Client: The target is a type III toxin-antitoxin system ToxN/AbiQ family toxin from Erysipelotrichales.

Target sequence: MKIHLKDNKIALYDIESDYRQYLFQYDFRVNLKLGRRFVGIIVGIEDYTYFIPLTSKPLRKNGKRRNPRTTVEIYNESHEIIAALLINNMIPVPQGVYKRIDINNDKYKDYLNNEYIYLKKQSTREEIERKN

Starting minibinder: MSDYEKKFKKFLKKALKKLEEKNPASAEKVKEEYEEAKKAPNEEDKEDSLNHLVQLIQFLLYIN

Predicted complex (target, then binder):
Amino acid sequence: MKIHLKDNKIALYDIESDYRQYLFQYDFRVNLKLGRRFVGIIVGIEDYTYFIPLTSKPLRKNGKRRNPRTTVEIYNESHEIIAALLINNMIPVPQGVYKRIDINNDKYKDYLNNEYIYLKKQSTREEIERKN
Amino acid sequence: MSDYEKKFKKFLKKALKKLEEKNPASAEKVKEEYEEAKKAPNEEDKEDSLNHLVQLIQFLLYIN
């Protein structure tokens, strides 16, 4: 599995709730998070497009770090962890089910902008593409 | 076979029937991914792989 970032500049995306409900309707570990927006990035793997979710709870419940093989930690400019990309939770997406988030008009503008700033770094992009 | 995998196989049988009618190449891809998932080193990894396969199947049915 080889991840390719499709955009020259990374952007944050939201997934349509109808598609989320459809995709997870037969998930035997049903973790439908109805009413919560999925925020993440878009990547390519072979011929398909995937969405990798960001979580605002970057540490596990026990306070330990998540698996570094499948996680990319996101930090603010003060070097505090604020989010994580969950590579192992990526989902396939067709055209028309994800939309770019307009950060400047978003309720969580400051938080999303901190994620965006970190995700733009070349070192972060290289780390994402190294994940398998 | 675990209870999780038994539920998955029931889902797979129905899904493959639909997918083979719409796009045989996608059905073959799903079968290949299932054979790879069965090679998982433990039950937890296998269930993770099978869960991802459910999502792939739903995606393939969605676009076909």
């Amino acid at each position: 599995m080889k991840i390719h970032l499709k955009d020259n500049k990374i952007a944050l995306y939201d997934i349509e709730s109808d598609y989320r409900q459809y995709l997870f309707q037969y998930d035997f570990r049903v973790n439908l998070k109805l009413g919560r927006r999925f925020v993440g990035i878009i990547v390519g793997i072979e011929d398909y497009t995937y969405f990798i979710p960001l979580t605002s709870k970057p540490l596990r419940k026990n306070g330990k770090r998540r698996n570094p093989r499948t996680t990319v930690e996101i930090y603010n400019e003060s070097h505090e962890i604020i989010a994580a990309l969950l590579i192992n939770n990526m989902i396939p997406v067709p055209q028309g089910v994800y939309k770019r988030i307009d950060i400047n008009n978003d309720k969580y503008k400051d938080y999303l902008n901190n994620e965006y700033i970190y995700l733009k770094k070349q070192s972060t992009r290289e780390e994402i593409e190294r994940k398998n | 076979m675990s209870d999780y995998e038994k539920k998955f196989k029931k889902f797979l049988k129905k899904a493959l029937k639909k997918l083979e009618e719409k796009n045989p190449a996608s059905a073959e891809k799903v079968k290949e991914e299932y054979e790879e998932a069965k090679k998982a080193p433990n039950e937890e990894d296998k269930e993770d792989s099978l869960n991802h396969l459910v999502q792939l199947i739903q995606f393939l049915l969605y676009i076909n």

Consultant: All structures and changes in binding here come from prediction, not measurement.

Client: The first step is Q55Y, in the binder's third helix. What happens?

Consultant: Q55 rests against the target's L23 and F24. The mutation is predicted to stabilize the complex, and this design becomes the parent. Y55 touches target L23 and I91, so an aromatic ring probably suits this nonpolar patch better than an amide.

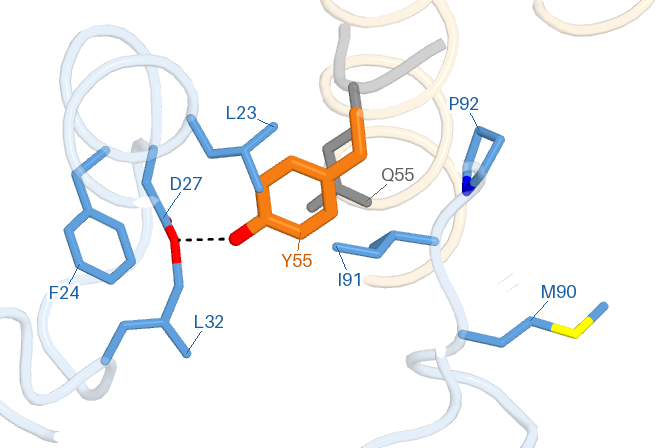
Q55Y near target L23, F24 and I91, with the old side chain gray, the new one orange and target residues blue. Each close-up shows one of several predicted models, with close polar atoms joined by dashes; a bond that most other predictions lack is treated as absent in the text.

Client: What about V54E with F59W, in the same helix?

Consultant: V54 touches target F28, while F59 lies against Y48, P92, V93 and P94. Predicted affinity is far lower, with no reliable pose, so the parent stays. A charge beside an aromatic ring or an oversized side chain could each be responsible.

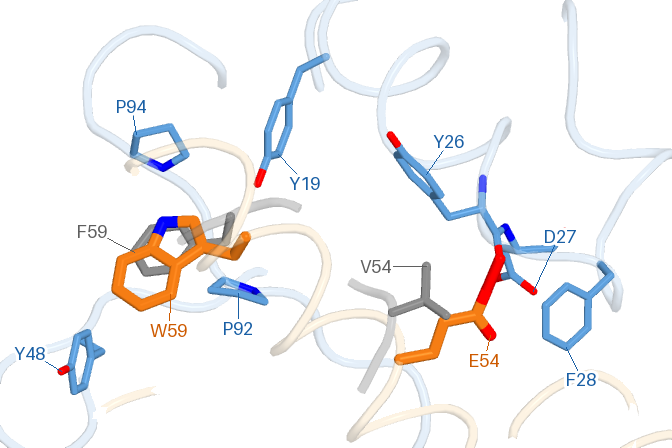
V54E and F59W beside target F28, Y48, P92 and P94.

Client: And N51Q, a turn earlier?

Consultant: N51 leans on target R29. The mutation is predicted to be neutral and is set aside. The longer amide hydrogen-bonds to the target backbone at Y26 and F28, but binder Q58 loses its bond to the L23 backbone, perhaps offsetting the gain.

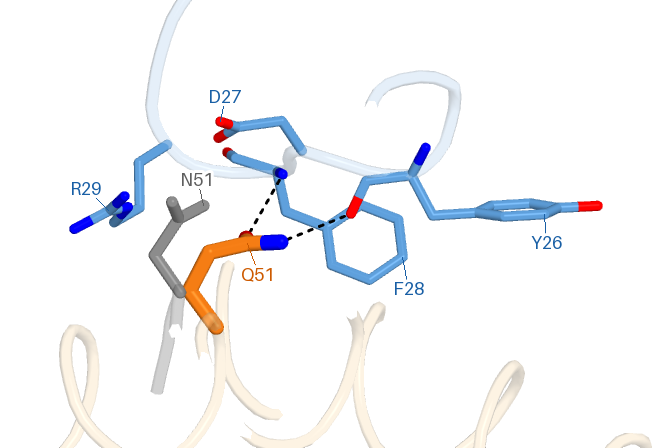
N51Q with target Y26, D27, F28 and R29.

Client: How does H52I fare?

Consultant: H52 only grazes the target's N88, N89 and M90. The change is computed to be favorable and is kept. I52 packs against N88 and M90, plausibly fitting the methionine better than a polar ring does. Salt bridges also appear from binder K29 to target E46 and binder D45 to target R69.

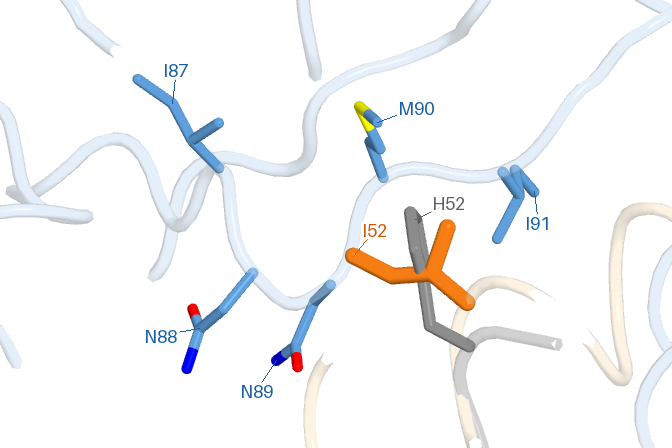
H52I beside target N88, N89 and M90.

Client: Next is Y62P, near the binder's C-terminus.

Consultant: Y62 sits against target Y19, Y22 and P94. Proline is predicted to destabilize the complex severely and is rejected. No dependable pose emerges; losing the ring and disrupting the helix end are both likely costs.

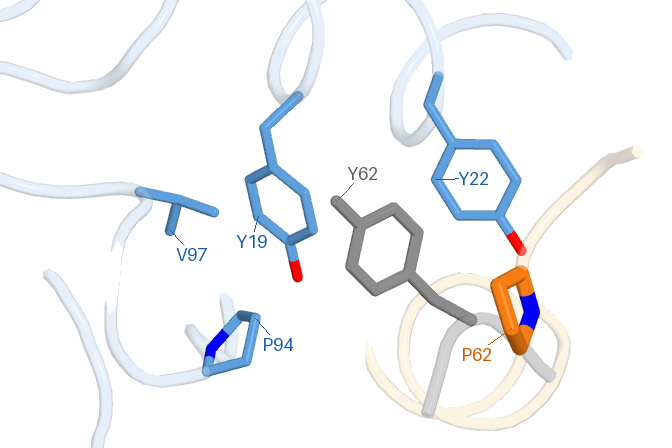
Y62P, overlaid on the parent's pose, with target Y19, Y22 and P94.

Client: Suppose N51Q is combined with L60F?

Consultant: N51 contacts target R29, and L60 contacts target Y48. Together they are predicted to be beneficial, giving a new parent. Q51 again bonds to the Y26 and F28 backbone, while F60 offers Y48 an aromatic partner. The earlier neutral result for N51Q points toward L60F, but that parent lacked I52, so the credit is uncertain.

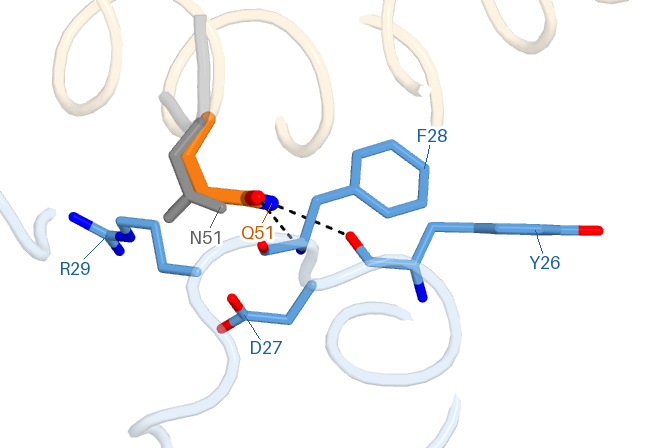
N51Q against target Y26, D27, F28 and R29.

Client: What does Q58G do?

Consultant: In the third helix, Q58 packs against target Y22, L23 and Y26 and hydrogen-bonds to the backbone of Y22 and L23. Predicted affinity is essentially unchanged, and the parent stands. Glycine retains only a bond from its own backbone to Y22, suggesting that the glutamine side chain adds little overall despite its contacts.

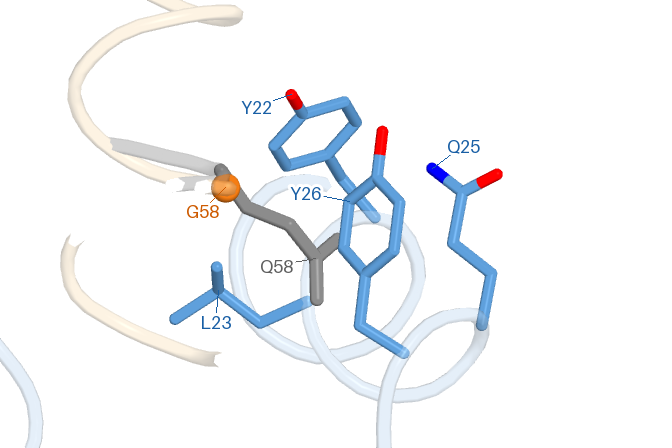
Q58G near target Y22, L23 and Y26.

Client: And Q58G together with L61M?

Consultant: Q58 has those same contacts, and L61 just brushes target Y22. The pair is predicted to be neutral and is not adopted. M61 merely skims Y22 and Y26, so it seems too peripheral to matter.

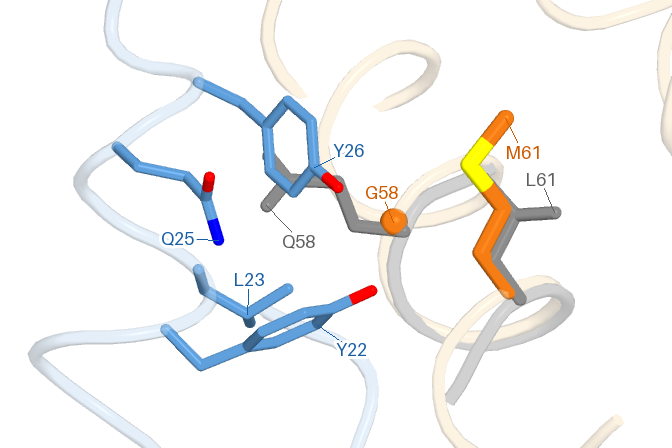
Q58G and L61M with target Y22, L23 and Y26.

Client: How about L56F with F59H?

Consultant: L56 touches target P92, beside F59 on the patch formed by Y48 and P92 to P94. This step is computed to be highly unfavorable and is dropped. F56 contacts Y48 instead of P92, while H59 loses Y48. A polar ring may suit this nonpolar surface poorly, though crowding by F56 could contribute.

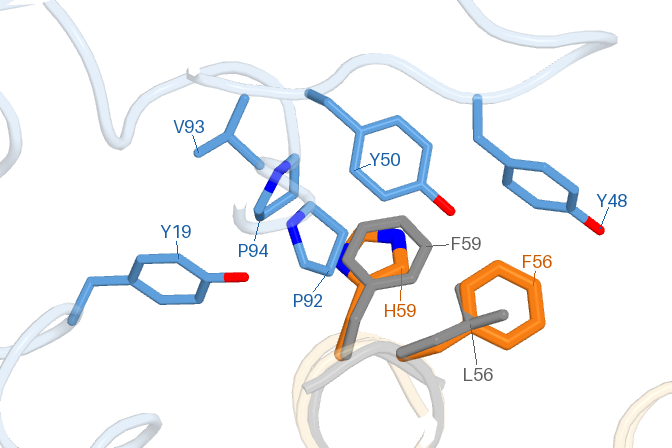
L56F and F59H near target Y48, P92, V93 and P94.

Client: What follows from P41Y with Y62F?

Consultant: P41, in a binder loop, hardly reaches target R69. Y62 packs against Y19, Y22 and P94, with its backbone bonded to Y22. Predicted affinity is much lower and the pose is uncertain, so neither is kept. The tyrosine hydroxyl may matter, or the loop may need proline's rigidity.

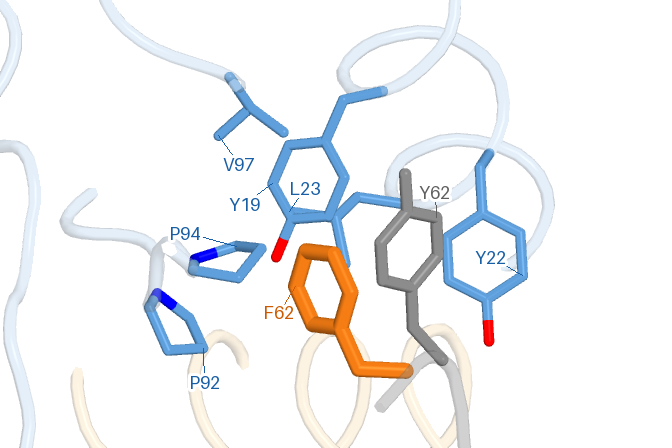
Y62F, overlaid on the parent's pose, among target Y19, Y22 and P94.

Client: Then Y55N?

Consultant: Y55 now contacts target L23, F24, I91 and P92 and hydrogen-bonds to D27. Asparagine is predicted to be deleterious, so tyrosine stays. N55 bonds to the M90 backbone but packs only against I91. As with the original glutamine, an amide apparently cannot match the ring's nonpolar coverage.

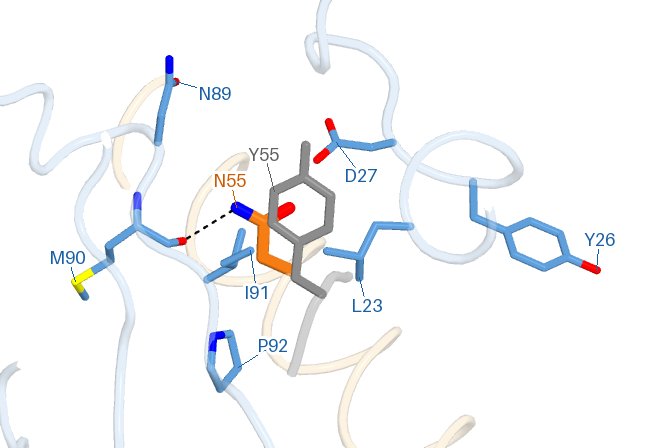
Y55N with target L23, D27, M90, I91 and P92.

Client: What is the prediction for Q58I?

Consultant: Q58 lies along target Y22, L23 and Y26, bonding to the backbone there. The mutation is computed to be unfavorable and is discarded. I58 keeps the packing but lacks the side-chain hydrogen bonds. Glycine lacks them too, so the likelier cause is branched bulk disturbing neighbors: binder Y55 loses target F24, and binder Y62 loses its bond to Y22.

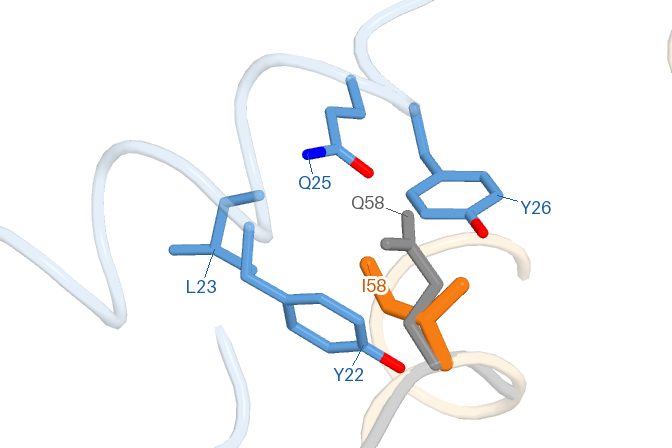
Q58I beside target Y22, L23 and Y26.

Client: And N42H with F59A?

Consultant: Loop residue N42 scarcely touches target R69, whereas F59 covers Y48 and P92 to P94. The pair is predicted to destabilize the complex greatly, leaving the parent in place. H42 finds no lasting contact, and A59 reaches only P92. Lost nonpolar packing is the likely explanation, though F59A is not isolated.

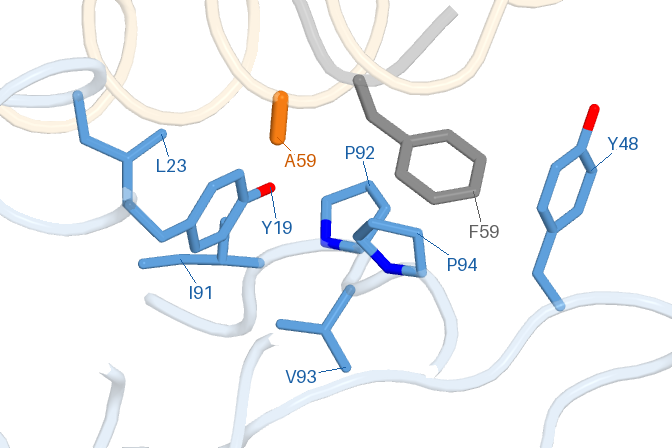
F59A near target Y48, P92, V93 and P94.

Client: What about Y4F with N42T?

Consultant: Y4, in the first helix, rests on target F28 and R29, and N42 is at the edge of R69. Predicted affinity is higher, and both mutations carry forward. F4 and T42 keep much the same contacts, while binder P41 now packs against R69. The contacts don't clearly explain the gain or assign it to either mutation.

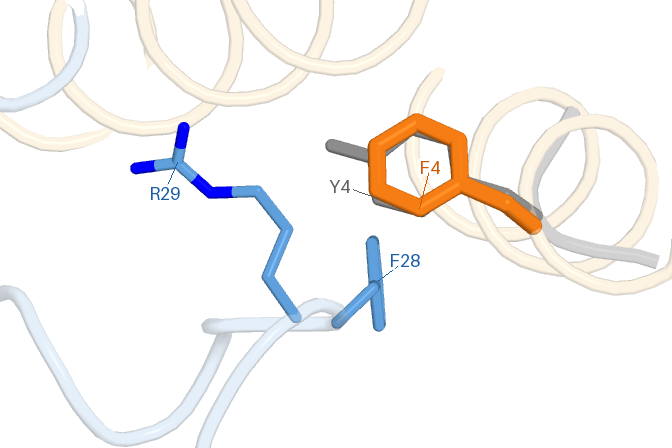
Y4F against target F28 and R29.

Client: Next, D45W with Y62V?

Consultant: D45, early in the third helix, hydrogen-bonds to target N67 and forms a salt bridge with R69. Y62 meets Y19, Y22 and P94. The step is predicted to be strongly deleterious and is rejected. No trustworthy pose remains, perhaps because a charge pair and aromatic packing go at once.

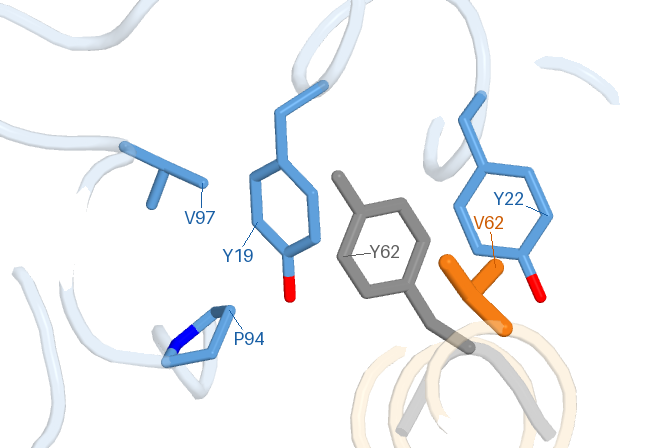
Y62V, overlaid on the parent's pose, near target Y19, Y22 and P94.

Client: How do D48Q and Q58W fare together?

Consultant: Binder D48 forms a salt bridge with target R29 and hydrogen-bonds to N88, while Q58 lies against Y22, L23 and Y26. They are computed to be very unfavorable, without a credible pose, and are not retained. Glutamine removes the charge that complements R29, and tryptophan may be too large; either could account for it.

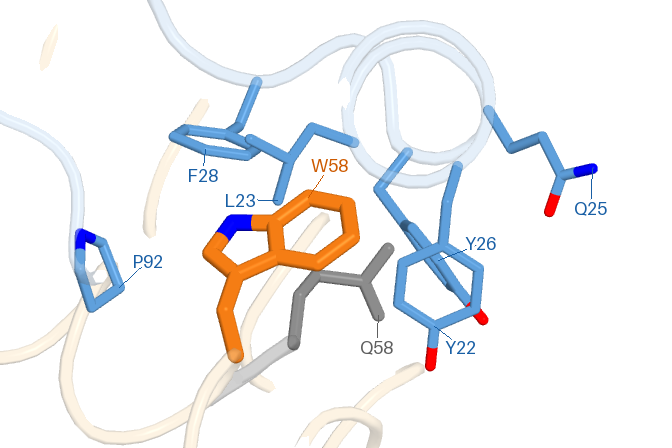
Q58W with target Y22, L23 and Y26.

Client: And E47A with Q51D?

Consultant: E47 makes only glancing contact with target R29, and Q51 bonds to the backbone of Y26 and F28. Predicted affinity is sharply lower, so the parent holds. A47 contacts R29. D51 gains a salt bridge to R29 and a hydrogen bond to N31, but loses the backbone bonds and sits near the like charge of D27, which may outweigh those gains.

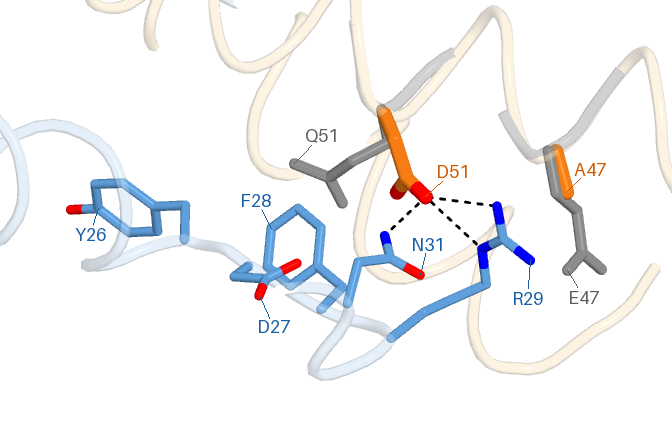
E47A and Q51D near target D27, R29 and N31.

Client: What happens with F11M and L56A?

Consultant: F11, in the first helix, packs against target Y26 and F28, and L56 against P92. This pair is predicted to destabilize the complex substantially and is dropped. M11 holds no steady target contact and A56 hardly reaches P92, so weaker packing at both sites is a plausible cause.

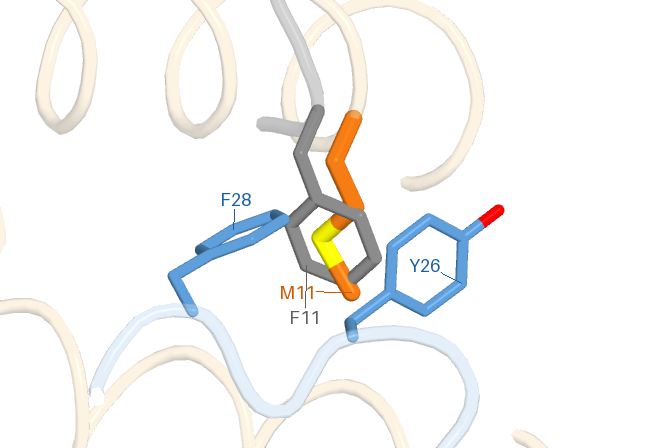
F11M beside target Y26 and F28.

Client: And Q51K with Q58N?

Consultant: Q51 bonds to the target backbone at Y26 and F28, and Q58 does so at Y22. The combination is predicted to be highly deleterious, with no well-defined pose, and is rejected. Lysine would put positive charge near target R29, a reasonable suspect since position 58 tolerates glycine, but asparagine cannot be cleared.

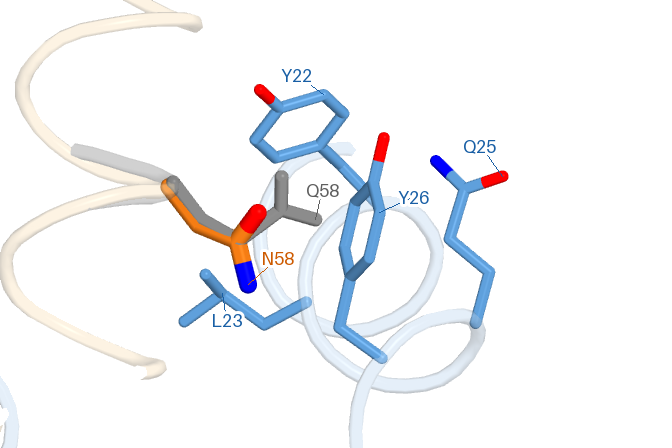
Q58N near target Y22, L23 and Y26.

Client: Which design comes out best overall?

Consultant: The one carrying Y4F, N42T, N51Q, H52I, Q55Y and L60F. Its predicted affinity is far higher than the starting design's, and its interface is modelled with confidence.

Final sequence: MSDFEKKFKKFLKKALKKLEEKNPASAEKVKEEYEEAKKAPTEEDKEDSLQILVYLIQFFLYIN

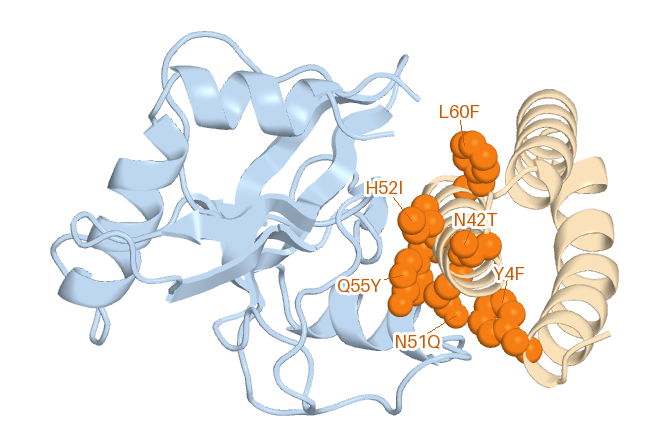
The final complex, with the target pale blue, the binder pale orange and side chains that differ from the start as orange spheres.

Client: So what does this target want from a binder?

Consultant: The predictions favor a nonpolar, largely aromatic face on the third helix. The clearest evidence is for Y55 against target L23, F24, I91 and P92, and I52 against N88 and M90. They also favor keeping L56, F59 and F60 over the target's Y48 and P92 region, Y62 against Y19, Y22 and P94, and first-helix rings F4 and F11 around F28, although most of that evidence comes from paired mutations.

Around this core, the favored design places acidic D45 and D48 opposite target R69 and R29, and neutral Q51 along the target backbone. Position 58 tolerates glutamine or glycine.

The predictions argue against amides at 55, isoleucine at 58 and proline at 62. More tentatively, avoid any charge at 51, an acid at 54, and replacing F59 or Y62, even with another aromatic residue.